A phenylalanine on one of the target's helices lies among other aromatic and aliphatic side chains, forming a nonpolar patch with polar residues nearby. The target is a Sporulation initiation factor Spo0A C-terminal domain-containing protein from Bacillota, and its partner is a helical minibinder of 91 residues. All structures and binding effects described here are computed, not measured.

Target sequence: MIGFKKRDTKDLLKTIARQHGISVKEVRAQMQKTIDEARSNPDPEKQAEFSRYFGDRTPTPEEFIYVVTKKLKSKV

Starting binder: MSEHEREKWRISRKILRIIERMKRGRLSPEELRRAREEVDRLLEEFERHLEKPDDEAFQEAKRAAKEGSENDLINALLLLIFAVGIAKFAQ

Predicted structure:
Amino acid sequence: MIGFKKRDTKDLLKTIARQHGISVKEVRAQMQKTIDEARSNPDPEKQAEFSRYFGDRTPTPEEFIYVVTKKLKSKV
Amino acid sequence: MSEHEREKWRISRKILRIIERMKRGRLSPEELRRAREEVDRLLEEFERHLEKPDDEAFQEAKRAAKEGSENDLINALLLLIFAVGIAKFAQ
């Protein structure tokens, strides 16, 4: 299976940082905030689906992208 | 999942296949050009399912498809996939 390496996500974050004139650390924090907000959805079905993808943990941006791309591939 | 979200997921699967092609093999200039044209078509289709035309991830992907390097395009498309994944859980 072809997956995304840690280097691929790091390169993504650097690209976003360059385009917005901010640090990679700030990009990571903003992506994490978005993930945290998604996890906090009060809808029980959305919370259950989040747990099916990520368990009881909140993923890092890298983990989030990896899992989503894996799920996209599993339907082909 | 709404019809719009289902369609964005379907389009994202096609986009991911193009990303993997670009990363896996050495595409000729002609193959890369055709890949960019396919991305443009997929983004036009994706746009029909956006609530807001100024979606930041979408606009970055459109820009990179027209004028970005291959690496810039891959990264912009990955950011779009991130946004699609977020939407799956946000609403």
């Amino acid at each position: 299976m072809i997956g995304f390496k840690k280097r691929d996500t790091k390169d993504l974050l650097k690209t976003i940082a360059r385009q917005h004139g901010i640090s990679v650390k700030e990009v990571r924090a903003q992506m994490q905030k978005t993930i945290d907000e998604a996890r906090s959805n009060p809808d029980p079905e959305k919370q259950a689906e989040f747990s099916r993808y990520f368990g009881d943990r909140t993923p890092t941006p890298e983990e989030f992208i990896y899992v989503v791309t894996k799920k996209l591939k599993s339907k082909v | 999942m709404s019809e719009h979200e289902r369609e964005k997921w379907r389009i994202s699967r096609k986009i991911l296949r193009i990303i993997e092609r670009m990363k896996r093999g050495r595409l000729s200039p002609e193959e890369l050009r055709r890949a960019r044209e396919e991305v443009d078509r997929l983004l036009e289709e994706f746009e029909r399912h956006l609530e807001k035309p100024d979606d930041e991830a979408f606009q970055e992907a459109k820009r990179a498809a027209k004028e970005g390097s291959e690496n810039d395009l891959i990264n912009a498309l990955l950011l779009l996939i991130f946004a699609v994944g977020i939407a799956k859980f946000a609403q």

That phenylalanine is the target's F64, and the binder's fourth helix meets it with F82, I86 and F89. The binder's first helix gathers around target L72, while its third reaches target H20. Each design is built on the running best, initially the starting binder, and compared with it. Substitutions always refer to the binder.

The first design, I19V/R24E/D72L/L79V, is predicted to weaken binding. Leucine at 72 gives up the aspartate's salt bridge to target R18, and valine at 79 meets target I16 with a shorter side chain. Positions 19 and 24 have little or no contact before or after. The lost charge pair is a plausible cause, but no substitution is tested alone, and none is kept.

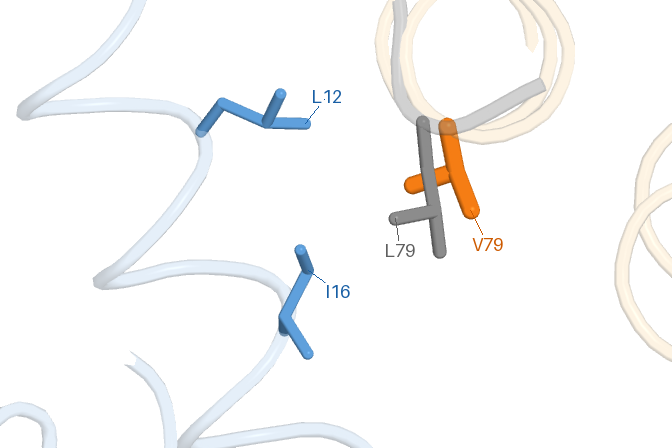
L79V beside target L12 and I16, with the old side chain in gray, the new one in orange and target residues in blue. The close-ups each come from a single predicted structure, whose polar contacts are dashed; the discussion ignores those that don't recur across predictions.

The F89A variant is modelled to bind the target far worse. Binder F89 lies against target E49, F50, Y53, F54 and F64, whereas alanine reaches only F50 and F64. Its backbone hydrogen bond to target N41 disappears, as does that from binder K88 to target K46. A methyl group probably leaves this aromatic pocket underfilled and the helix end poorly seated. F89 stays.

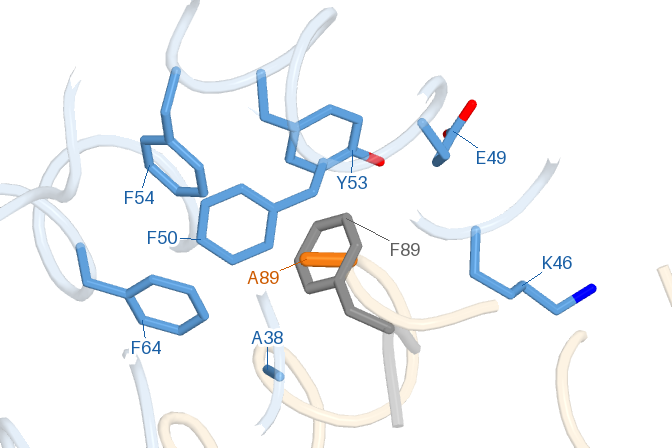
F89A among target A38, K46, E49, F50, Y53, F54 and F64.

With E56R, predicted affinity stays about where it was. The glutamate's hydrogen bond to target H20 gives way to a glancing contact, while elsewhere binder W9 picks up target V68. Tolerance of a charge reversal suggests that this hydrogen bond contributes little, and the running best is unchanged.

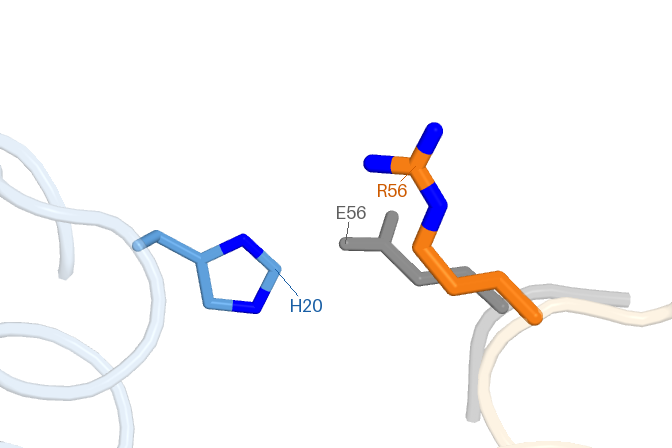
E56R next to target H20.

For E60L, the model returns essentially unaltered binding. Glutamate only grazes target Q19 and H20, and leucine only grazes Q19. Trading a charge for a hydrocarbon seems to matter little when neither side chain settles against the target, and the substitution is set aside.

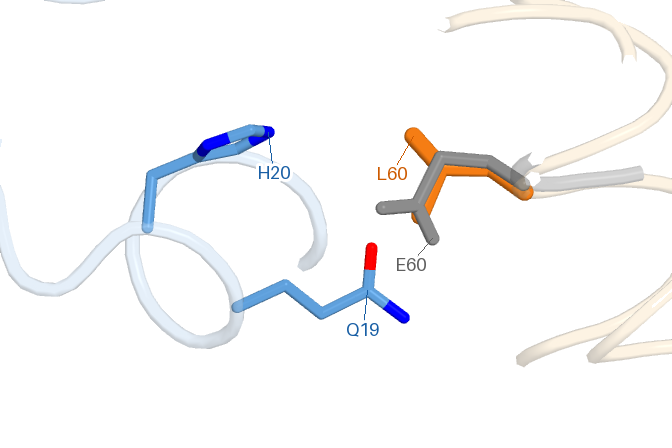
E60L near target Q19 and H20.

Q91D renders the binder no more or less sticky in the prediction. Either residue at the end of the chain merely brushes target N41 and K46. Binder W9 gains contact with target V68 and binder E20 stops resting against target K73, with no evident net effect. Glutamine remains.

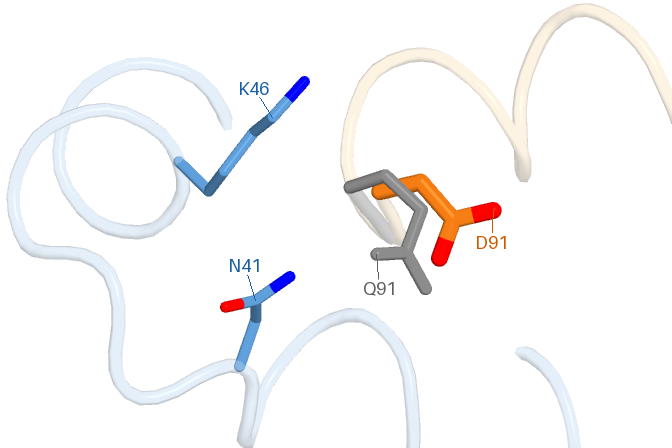
Q91D near target N41 and K46.

The calculations indicate that W9F disfavors complex formation. Tryptophan spans target K71 and L72, but phenylalanine holds only L72. The broader indole probably covers the hydrocarbon part of the lysine in a way that a single ring cannot, and W9 is retained.

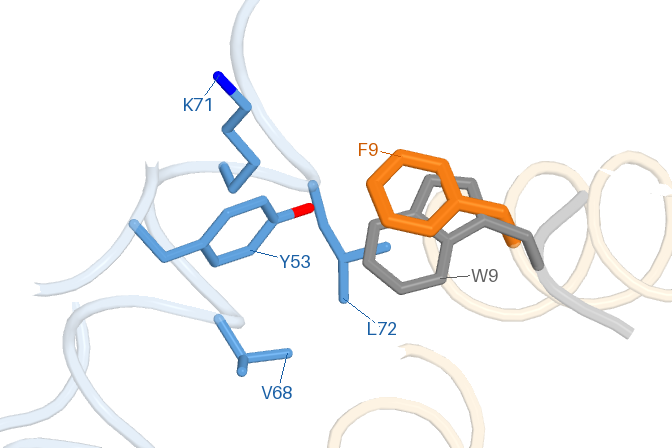
W9F with target Y53, V68, K71 and L72.

R13K/K23R/E60L/L79Y is expected to strengthen binding. Tyrosine at 79 keeps target I16 and extends to M31, and binder L60 now rests on target Q19. Position 13 exchanges a hydrogen bond to the backbone of target L72 for packing against that residue, and position 23 exchanges its salt bridge to target D8 for packing. Elsewhere, binder W9 and E56 settle against target V68 and H20, respectively, and binder Q91 hydrogen-bonds to target N41.

Wider nonpolar coverage by the tyrosine is an attractive explanation, especially as E60L alone is neutral, but the credit belongs to the set. This design becomes the running best.

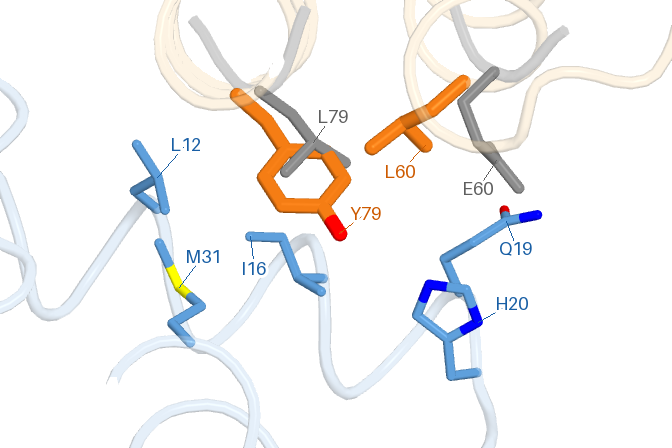
L79Y and E60L with target L12, I16, Q19, H20 and M31.

The N71R variant binds about the same in the model. Asparagine hardly reaches target D11, whereas arginine lies against it and forms a salt bridge. The new attraction may only repay the cost of stripping water from the charges and ordering a flexible side chain. It is not adopted.

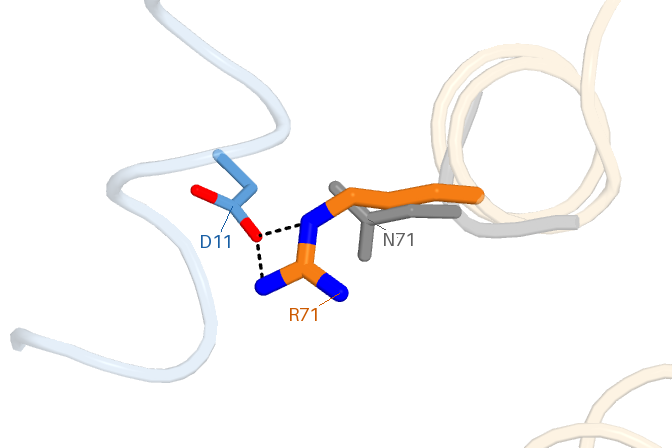
N71R beside target D11.

With I86A, computed affinity holds roughly steady. Isoleucine contacts target T34, I35 and F64, and alanine keeps only F64. Although I86 looks well packed, its extra carbons apparently add little, for reasons the contacts do not reveal. The running best keeps isoleucine.

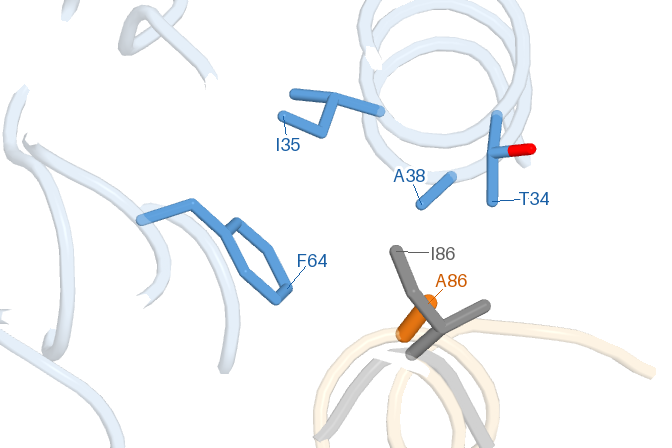
I86A with target T34, I35, A38 and F64.

For K13Y/R63M/L78F/F82M, the prediction is severely impaired binding. Methionine at 63 loses the arginine's hydrogen bond to target Q19, though the new rings at 13 and 78 broaden their contacts, and M82 keeps the phenylalanine's partners. Binder E20 and I81 lose their packing against target K73 and L72, and binder Q91 its bond to target N41. A flexible methionine may replace a rigid ring poorly, or the added bulk may shift the helices. The causes cannot be separated, and the set is dropped.

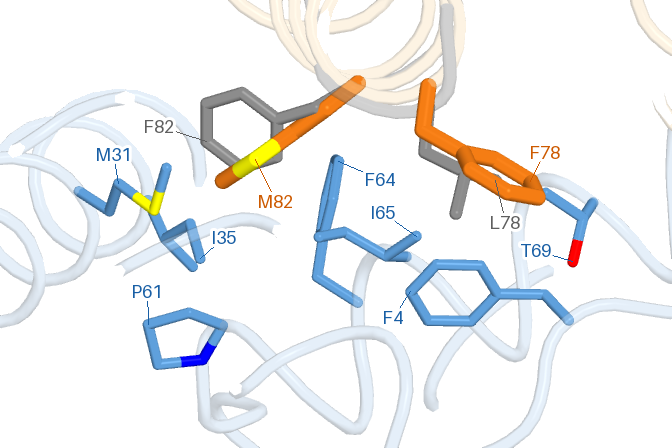
F82M and L78F with target F4, M31, I35, P61, F64, I65 and T69.

F82V makes the modelled binder far less sticky. Phenylalanine fits among target M31, I35, F64 and I65, of which valine reaches only I65. Other contacts go too: binder Y79 leaves target M31, binder I86 leaves target I35, and binder Q91 releases target N41. The ring appears both to fill a hydrophobic hollow and to position the helix around it, and F82 is kept.

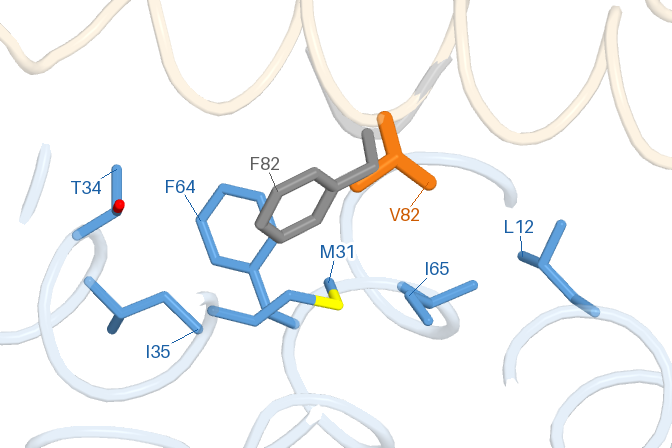
F82V among target L12, M31, T34, I35, F64 and I65.

By calculation, E56I/Y79M/K88T/F89W strongly disfavors the complex. Threonine at 88 keeps the backbone hydrogen bond to target K46 but loses the lysine's salt bridge to target E49 and its contact with Y53. Isoleucine at 56 largely lets go of target H20, while M79 retains target I16 and M31. Tryptophan at 89 stays in the aromatic pocket, gaining target V68 and losing A38. Crowding there and the missing lysine are both possible causes, neither isolated. The running best stands.

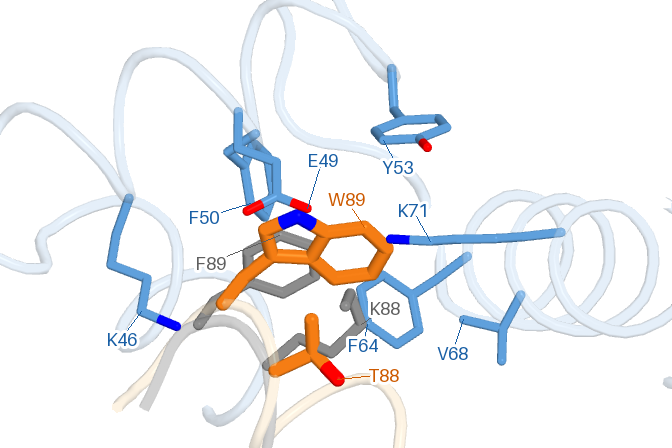
F89W and K88T with target K46, E49, F50, Y53, F64, V68 and K71.

R63T/Y79L/F82W/F89Y is predicted to weaken binding. Threonine at 63 no longer reaches target Q19, and leucine at 79 only skims target L12 and I16. The larger rings keep most of their partners, with W82 adding target T34 and Y89 losing target A38. Farther off, binder D72 loses its salt bridge to target R18, and binder L16 and L77 meet target F4. These scattered changes suggest a shifted fit that cannot be assigned to one substitution, and none is carried forward.

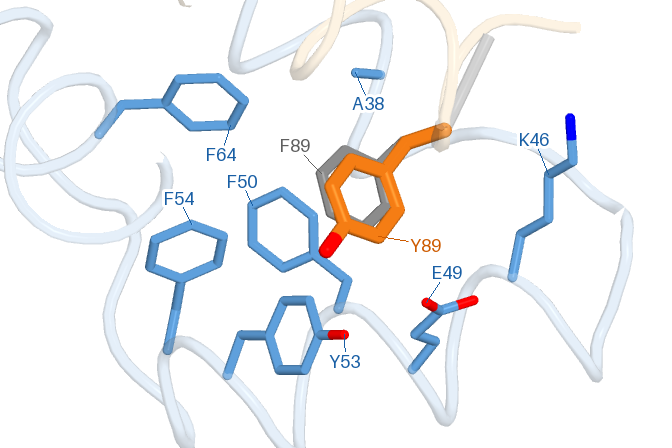
F89Y among target A38, K46, E49, F50, Y53, F54 and F64.

The A64L variant is modelled to bind the target better. Alanine makes no lasting contact, but leucine reaches target Q19, joining binder L60 and R63 there. Binder D72 also gains packing and a hydrogen bond with target T15. The longer side chain probably closes a gap against this target helix, since even a polar glutamine offers methylene groups to lean on. This design becomes the running best.

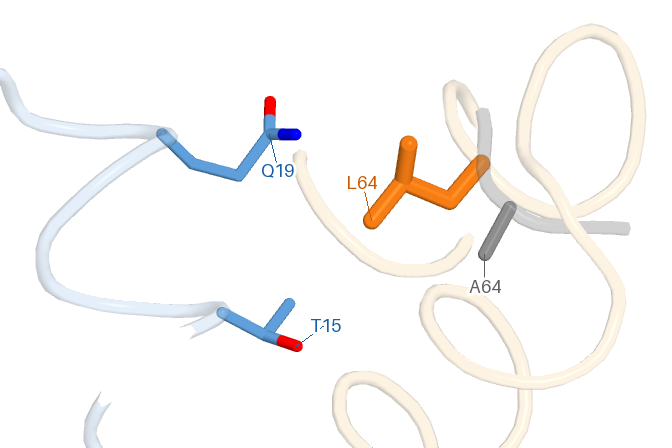
A64L beside target T15 and Q19.

With E56P, affinity is expected to stay about level. Proline gives up both the hydrogen bond and the packing with target H20. Together with E56R, this suggests that the histidine contact is dispensable. Nothing is gained, however, and glutamate remains.

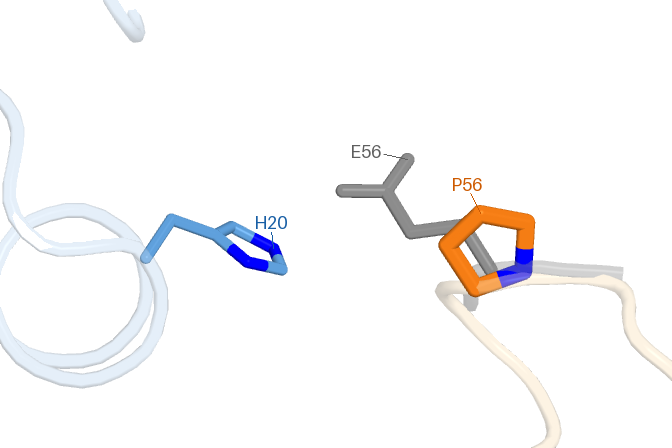
E56P next to target H20.

For N71R, now in the presence of L64, the model again gives essentially unaltered binding. A faint contact with target D11 once more becomes packing and a salt bridge. The same result in both backgrounds suggests that this ion pair brings little net benefit, and asparagine stays.

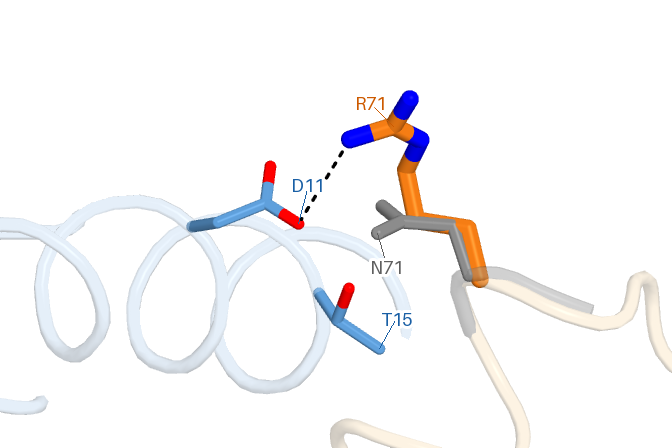
N71R with target D11 and T15.

I86V leaves the binder about as sticky as before in the prediction. Valine, one carbon smaller, keeps target T34 and F64 but loses I35. As with alanine, trimming this side chain seems to cost little, and the running best does not change.

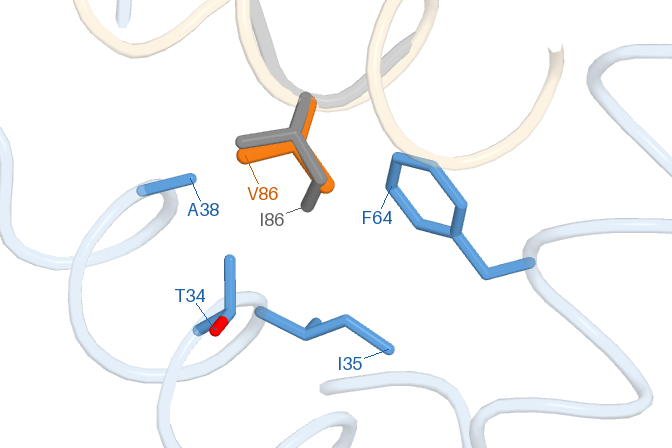
I86V with target T34, I35, A38 and F64.

The best design overall is the starting binder with R13K/K23R/E60L/A64L/L79Y. It is predicted to bind better than the start, and its interface is modelled with confidence. In that model, binder R23 forms a salt bridge with target D8, and binder K13 hydrogen-bonds to the backbone of target V76.

Final binder: MSEHEREKWRISKKILRIIERMRRGRLSPEELRRAREEVDRLLEEFERHLEKPDDEAFQLAKRLAKEGSENDLINALLYLIFAVGIAKFAQ

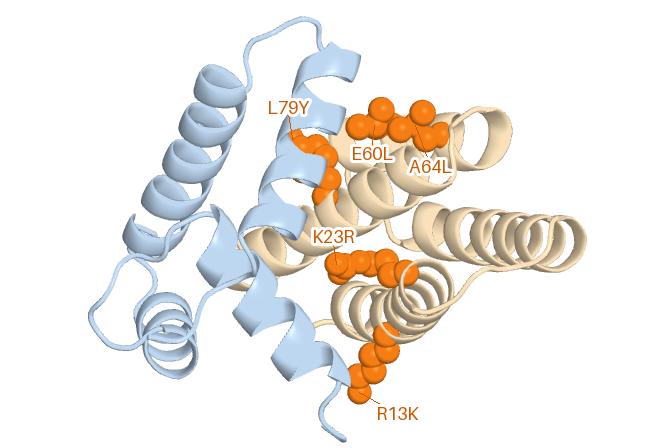
The whole final complex, with the target in pale blue, the binder in pale orange and side chains that differ from the start as orange spheres.

The predictions favor a binder anchored by phenylalanines on its fourth helix: F82 against target M31, I35, F64 and I65, and F89 among target F50, Y53, F54 and F64. On the first helix, they prefer tryptophan to phenylalanine at 9, across target K71 and L72. They also favor leucine at 64 against target Q19 and, as part of a group of substitutions, tyrosine at 79 across target I16 and M31. Binder R63, D72 and K88, which pair with target Q19, R18 and E49, are prudent to keep, although each is replaced only alongside other changes.

Positions 56, 71, 86 and 91 accept the substitutions tried with little predicted effect, even when a salt bridge appears or a hydrogen bond vanishes. The clearest thing to avoid is a small side chain at 82 or 89. Larger rings at either position, and methionine at 82, occur only in combinations predicted to bind worse, so phenylalanine remains the best-supported choice for both pockets.